Mutations in a minibinder designed against Protein C10

The target was Protein C10.

Target sequence: MASASAQSAALSAEQAKVVLAEVIQAFSAPENAVRMDEARDNACNDMGKMLQFVLPVATQIQQEVIKAYGFSCDGEGVLKFARLVKSYEAQDPEIASLSGKLKALFLPPMTLPPHGPASGGSVAASLGLALP

Starting binder sequence: DDDEEIAKILARLFNKFFRRLIKAGRDDEEAVERVVEEFLKELEKKNPKFAEYFRLFLKDEFLKRMIYQVRKELRRRRQ

Modelled complex:
Amino acid sequence: MASASAQSAALSAEQAKVVLAEVIQAFSAPENAVRMDEARDNACNDMGKMLQFVLPVATQIQQEVIKAYGFSCDGEGVLKFARLVKSYEAQDPEIASLSGKLKALFLPPMTLPPHGPASGGSVAASLGLALP
Amino acid sequence: DDDEEIAKILARLFNKFFRRLIKAGRDDEEAVERVVEEFLKELEKKNPKFAEYFRLFLKDEFLKRMIYQVRKELRRRRQ
Repeated sequence: MASASAQSAALSAEQAKVVLAEVIQAFSAPENAVRMDEARDNACNDMGKMLQFVLPVATQIQQEVIKAYGFSCDGEGVLKFARLVKSYEAQDPEIASLSGKLKALFLPPMTLPPHGPASGGSVAASLGLALP
Repeated sequence: DDDEEIAKILARLFNKFFRRLIKAGRDDEEAVERVVEEFLKELEKKNPKFAEYFRLFLKDEFLKRMIYQVRKELRRRRQ
């Protein structure tokens, strides 16, 4: 019977999309963008340091957003949210897309080089790929 | 803080298992996947909730990035 009244931990697929979008958008808020930029600067483009400095900040941003939707602001909350999202991913392509966008904010993209040339060259052109 | 301790554990585990793959010269998906499973099992001993969260949310992307980093480092050492 508890599961029927556990609104804080059971969201519909439509509510999950709203929460995912809000978490993603929160990374663009000025205070969070600063937090992420500082963490990335401290990581010095090193994968081990990325895990040490970037991942906790990204997780904290996620925790701060999902607490408004009934998830605890701790490891249990992000775990329950991850389980919820996972439960919808196979059936809902929009949830899968949003989840992928969120994951990319946590870990560096594989296709981007770790450098930024002074002239601002295009990565796609450098790899010989057609621009979209 | 618990988040900062988990982060230090993650970094130490990553560096440990990354070095193991580099020393062995192993960059194939199966070898990296086995190492990622060992990484997750050690993380689970420290914080089972975070380990499950990582497995559900980040494992697949982490695996891809670890393969990329191992291959990049082994190629760099051969130059």

All structures and effects on binding were predicted computationally, not measured.

The first trial changed binder Phe14 to Leu and Asn15 to Ser, which in silico lowered affinity sharply. Leu14 kept the contacts with target Met47, Gly48 and Leu51, and position 15 still only grazed Gly48. Leucine may have filled this hydrophobic patch less well than a ring, but the starting design was retained without the two mutations being separated.

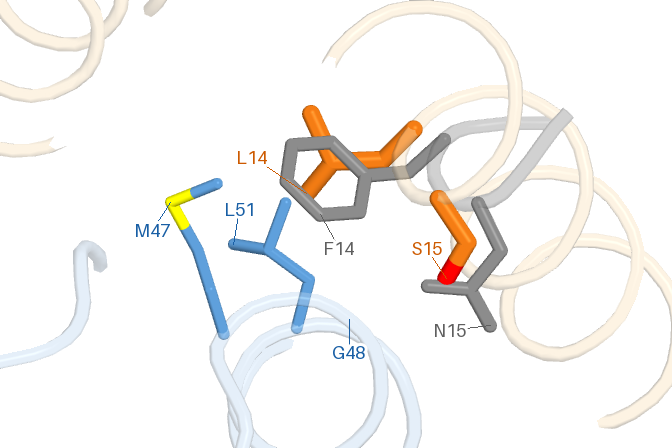
Phe14 to Leu and Asn15 to Ser beside target Met47, Gly48 and Leu51, with old side chains gray, new ones orange and target residues blue. These views use one predicted model apiece and draw its polar contacts as dashes; a bond that most other predictions lack is treated as absent in the text.

With Lys64 to Ala and Tyr68 to Leu, predicted binding was essentially unchanged. Position 64 made no lasting contact in either form. Leu68 packed against target Met110, which the tyrosine had only brushed, but this brought no evident benefit and neither mutation was kept.

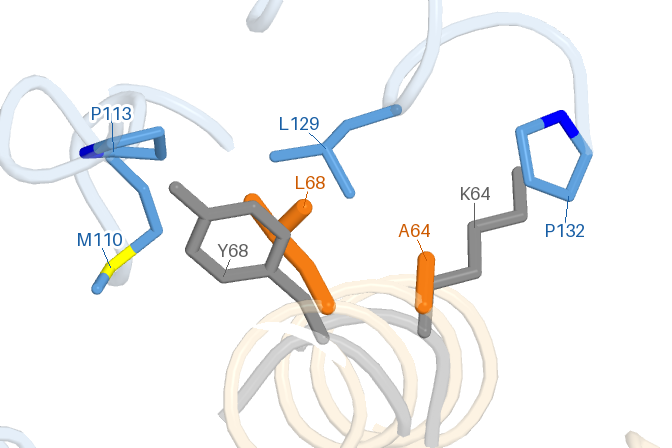
Tyr68 to Leu and Lys64 to Ala, with target Met110 and Pro113.

The modeled complex suggested that Leu10 to Tyr, Phe14 to Trp and Lys64 to Asp together loosened binding. Tyr10 lost the leucine's light touch on target Leu55, Trp14 no longer lay against target Gly48, and Asp64 stayed clear of the target. The two bulkier side chains may have fitted poorly on this stretch of helix.

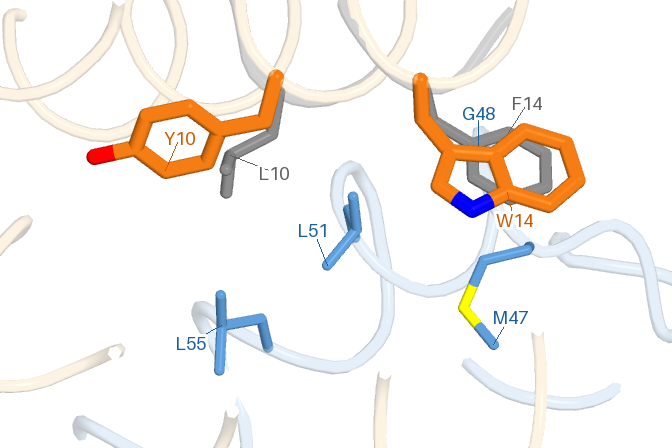
Phe14 to Trp and Leu10 to Tyr near target Met47, Gly48, Leu51 and Leu55, with the old binder laid onto the new pose.

Asp3 to His, Phe50 to Leu and Glu52 to Ala were expected to lower affinity. His3 gained hydrogen bonds to target Gln60 and Gln63. However, Leu50 lost a marginal contact with target Leu55, and Ala52, having no charge, gave up the salt bridge to target Arg83. These losses may have outweighed the new bonds.

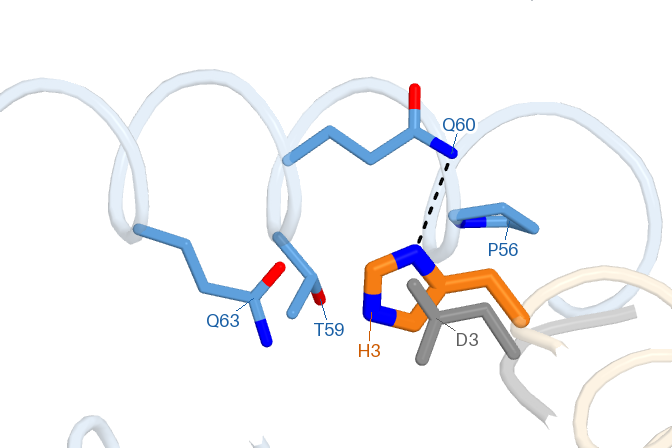
Asp3 to His, with target Pro56, Thr59, Gln60 and Gln63.

For Leu56 to Phe and Phe57 to Tyr, predicted binding was much weaker. Leu56 had rested on target Ala82 and Arg83, whereas Phe56 only skimmed the surface. Tyr57 kept target Leu102 and Lys103 and reached Ala82, but lost Phe106. A larger neighbor or the added hydroxyl may have displaced the ring from its largely nonpolar site.

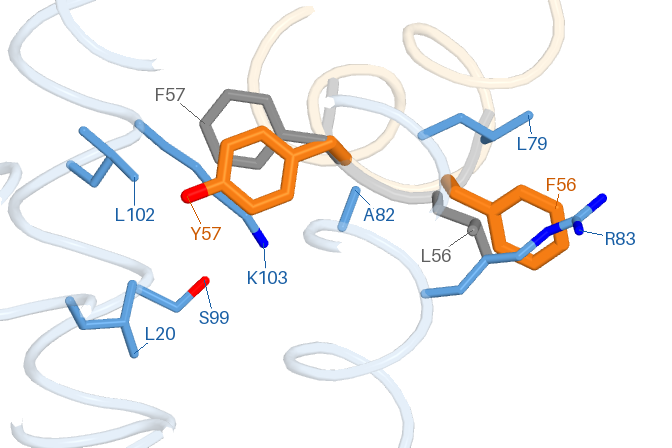
Phe57 to Tyr and Leu56 to Phe, with target Leu79, Ala82, Arg83, Leu102 and Lys103.

Modeling suggested that Glu61 to Tyr and Phe62 to Met loosened binding considerably. Tyr61 hydrogen-bonded to the backbone of target Leu107 and Pro108 but left Lys103. Met62 lost the phenylalanine's packing on target Met47 and Leu51, a plausible cost of replacing a broad, rigid ring with a flexible chain.

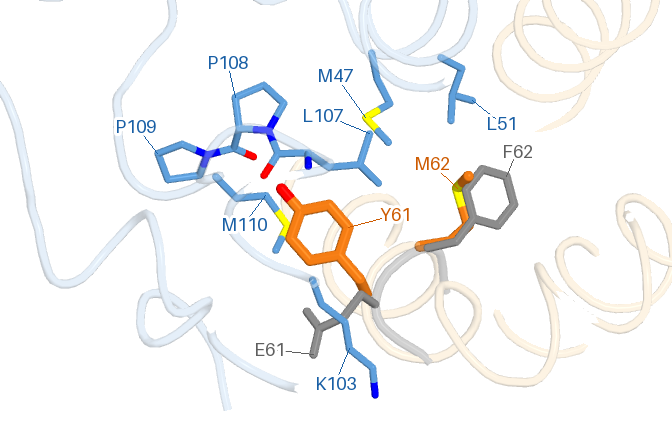
Glu61 to Tyr and Phe62 to Met, with target Met47, Leu51, Lys103, Leu107 and Pro108.

In silico, Leu10 to Met and Tyr68 to Val raised affinity, and this variant replaced the starting sequence as the best design so far. Met10 packed on target Leu55, which leucine had scarcely reached, perhaps because its unbranched chain extends further. Val68 gave up a faint contact with target Met110.

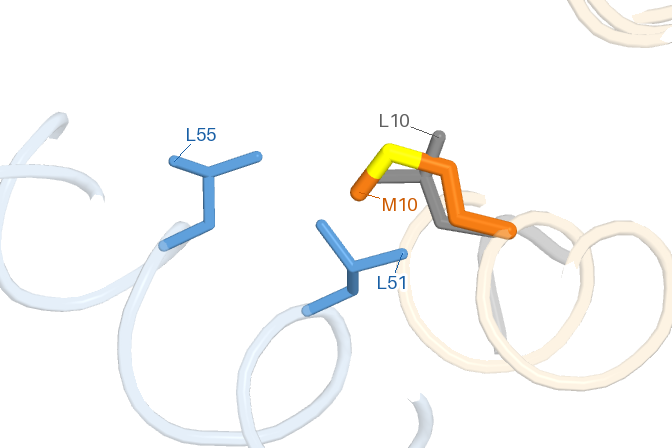
Leu10 to Met, with target Leu51 and Leu55.

With Ala7 to Leu and Glu52 to His, predicted binding fell far below that of the best design so far. Leu7 met the same target residues as alanine, Gln52 and Pro56, while His52 kept target Leu79 but lost the Arg83 salt bridge. Binder Phe62 and Arg65 also lost target Met47, so the larger residue at position 7 may have shifted the binder.

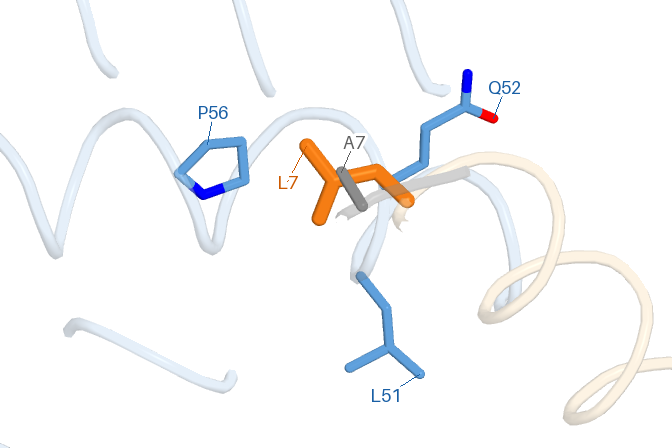
Ala7 to Leu, with target Leu51, Gln52 and Pro56.

The modeled complex indicated that Ala7 to Gly and Phe14 to Tyr tightened binding, and both were carried forward. Gly7 touched the target only lightly, and Tyr14 preserved the ring's contacts with target Met47, Gly48 and Leu51. Binder Ala11 now reached target Gly48, and binder Tyr53 reached target Thr59. Removing the methyl group at position 7 may have let the helices settle closer.

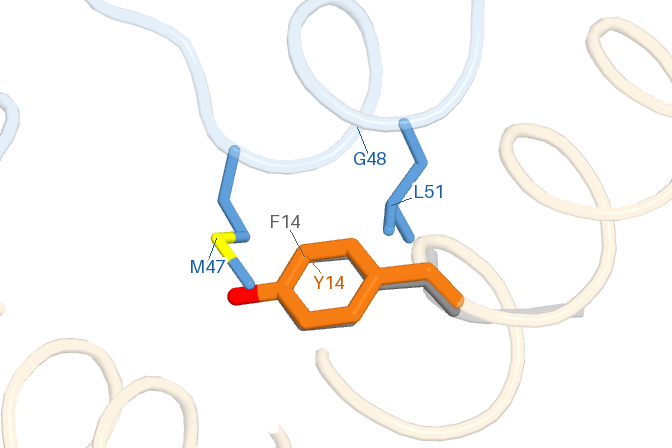
Phe14 to Tyr, with target Met47, Gly48 and Leu51.

Asp3 to Pro, Arg65 to Asn and Gln69 to Glu were expected to raise affinity, and the result became the best design so far. Pro3 packed on target Pro56 and Gln60, where aspartate had hardly made contact. Arg65 had hydrogen-bonded to the backbone of target Leu107; Asn65 instead bonded to that of Pro108 and Met110, and Glu69 settled against Met110. A short amide suits exposed loop backbone, although no single mutation could be credited.

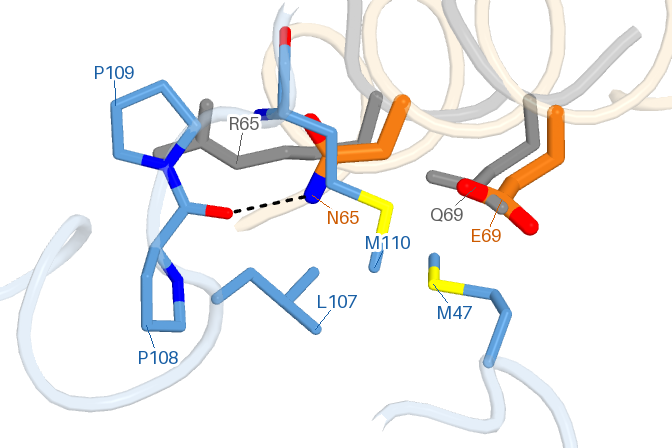
Arg65 to Asn and Gln69 to Glu, with target Met47 and the loop from Leu107 to Met110.

Predicted binding remained about level after Phe50 to Trp and Lys72 to Arg, so neither was adopted. Trp50 turned a glancing contact with target Thr59 into packing on Thr59, Gly75 and Val78. Arg72 only brushed target Leu112 and Pro113, against which lysine had packed. The gain and loss may have canceled.

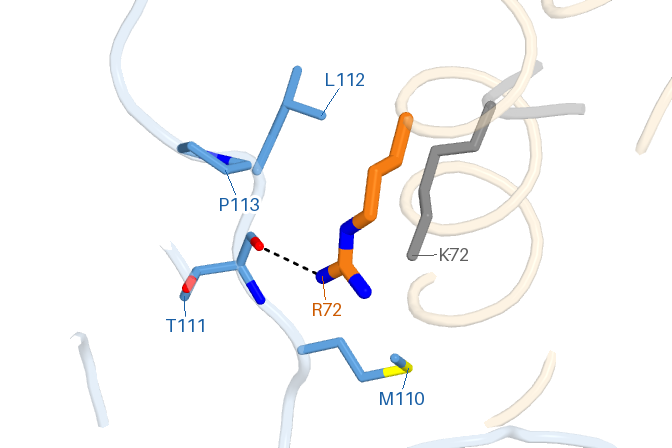
Lys72 to Arg, with target Met110, Thr111, Leu112 and Pro113.

According to the model, Lys49 to Trp and Leu58 to Trp loosened binding greatly. Trp49 lost the salt bridge to target Glu76 and the contact with Leu79, meeting only Gly75. Trp58 lost target Leu107, and neighboring binder Phe57 came away from target Lys103 and Phe106. The indole was probably too large for the space leucine had occupied.

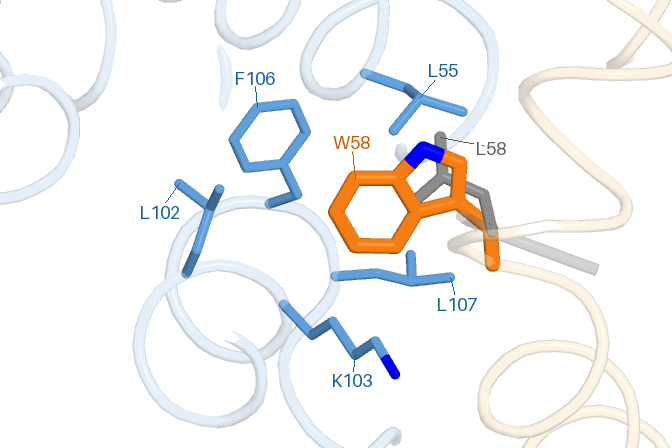
Leu58 to Trp, with target Leu55, Leu102, Lys103, Phe106 and Leu107.

In silico, Lys49 to Leu and Glu52 to Arg had little effect on affinity and were not kept. Leu49 lay against target Gly75 and Glu76 without a salt bridge, suggesting that the bridge was dispensable. Arg52 packed on target Leu79 just as Glu52 had; in the best design so far, that glutamate no longer paired with target Arg83.

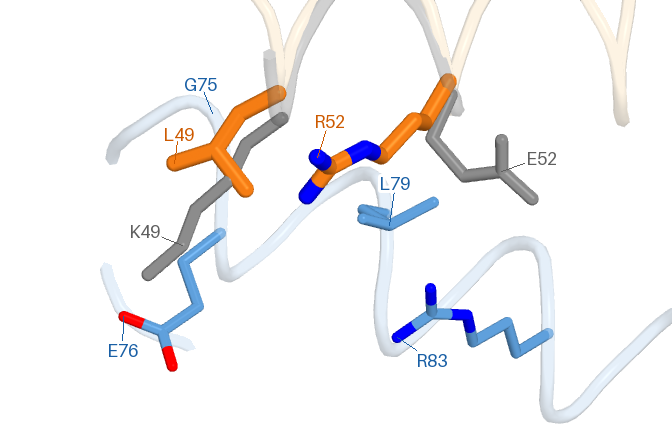
Lys49 to Leu and Glu52 to Arg, with target Gly75, Glu76, Leu79 and Arg83.

For Phe50 to Leu and Arg75 to Lys, predicted binding weakened, even though binder Glu52 regained its salt bridge. Leu50 lost the slight contact with target Thr59. Binder Arg75 had hydrogen-bonded to the backbone of target Pro113, whereas the shorter lysine made no stable contact.

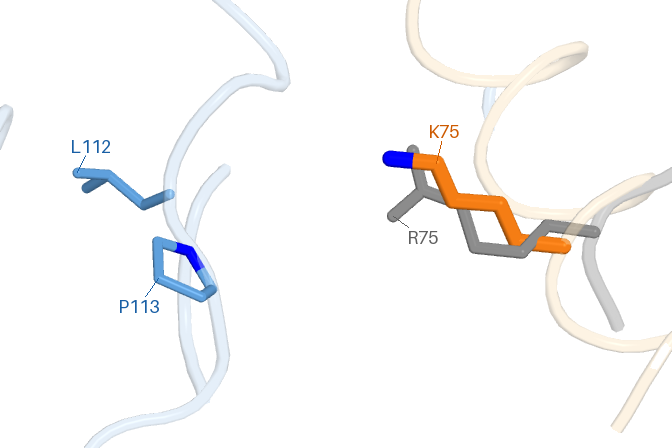
Arg75 to Lys, with target Leu112 and Pro113.

The modeled complex suggested that Lys49 to Thr, Phe50 to Trp and Lys64 to Arg left binding much as it was, and they were set aside. Thr49 replaced the salt bridge to target Glu76 with a hydrogen bond, and Arg64 remained off the interface. Trp50 again covered target Thr59, Gly75 and Val78, and again the extra packing yielded no net gain.

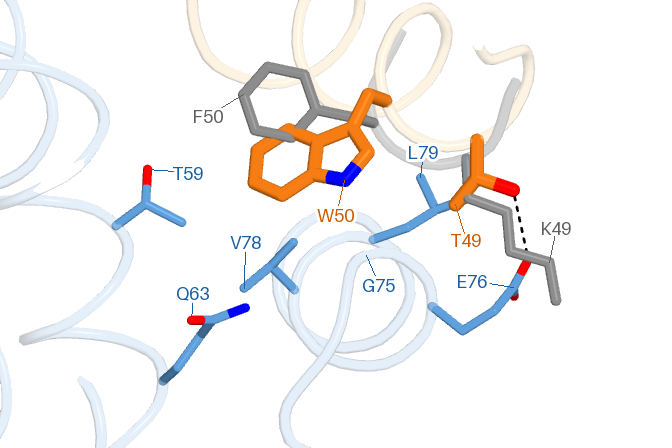
Lys49 to Thr and Phe50 to Trp, with target Thr59, Gly75, Glu76, Val78 and Leu79.

Leu58 to Phe and Val68 to Tyr were expected to lower affinity. Like tryptophan before it, Phe58 lost target Leu107, while binder Phe57 slipped off target Leu102 and Phe106 and binder Tyr53 lost its hydrogen bond to target Gln62. This again suggested crowding at position 58. Tyr68 also missed target Leu112, which valine had by now come to contact along with Met110 and Thr111.

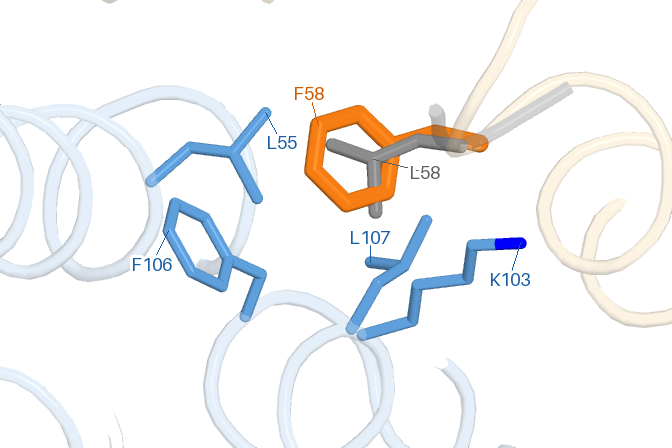
Leu58 to Phe, with target Leu55, Lys103, Phe106 and Leu107.

With Met10 to Gln and Phe50 to Leu, predicted binding was about equal to that of the best design so far, which was retained. Gln10 exchanged packing on target Leu51 and Leu55 for a hydrogen bond to the Leu51 backbone, and Leu50 again made no lasting contact. Unless Gln10 masked a cost, Leu50 was tolerated, pointing to Arg75 to Lys as the likelier cause of that pair's earlier decline.

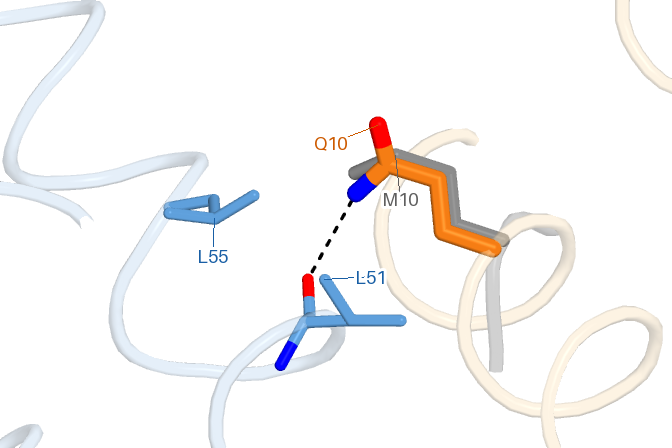
Met10 to Gln, with target Leu51 and Leu55.

The best design overall came from the tenth trial and was predicted to bind far better than the starting sequence. It carried Asp3 to Pro, Ala7 to Gly, Leu10 to Met, Phe14 to Tyr, Arg65 to Asn, Tyr68 to Val and Gln69 to Glu.

Final binder sequence: DDPEEIGKIMARLYNKFFRRLIKAGRDDEEAVERVVEEFLKELEKKNPKFAEYFRLFLKDEFLKNMIVEVRKELRRRRQ

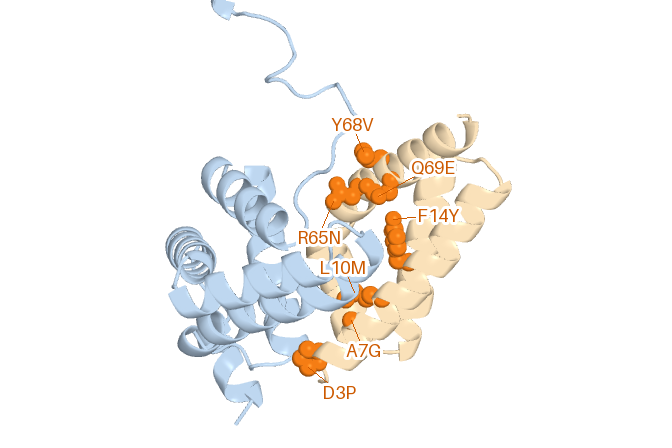
The final complex, with the target pale blue, the binder pale orange and side chains that differ from the start as orange spheres.

Because mutations were made in groups, preferences at single positions remained inferences. The predictions favored a hydrophobic core of closely matched side chains on the binder's first and third helices. Binder Tyr14 and Phe62 covered target Met47 and Leu51, Phe57 met target Leu102, Lys103 and Phe106, and Leu58 fitted among target Leu55, Phe106 and Leu107. Binder Tyr53, never varied, joined packing on target Val78, Leu79 and Ala82 to a hydrogen bond with Gln62.

Around this core, the predictions favored proline at binder position 3, a minimal residue at 7 and an unbranched methionine or glutamine at 10. Along the target loop from Pro108 to Pro113, they favored Asn65 and Arg75 for backbone hydrogen bonds, with Val68, Glu69 and Lys72 supplying packing. Binder positions 49, 50, 52 and 64 each accepted some substitutions, and neither salt bridge appeared essential. The predictions argued against added bulk at 7, 56 and 58, tyrosine at 10 or 57, tryptophan at 14, and loss of the ring at 14 or 62.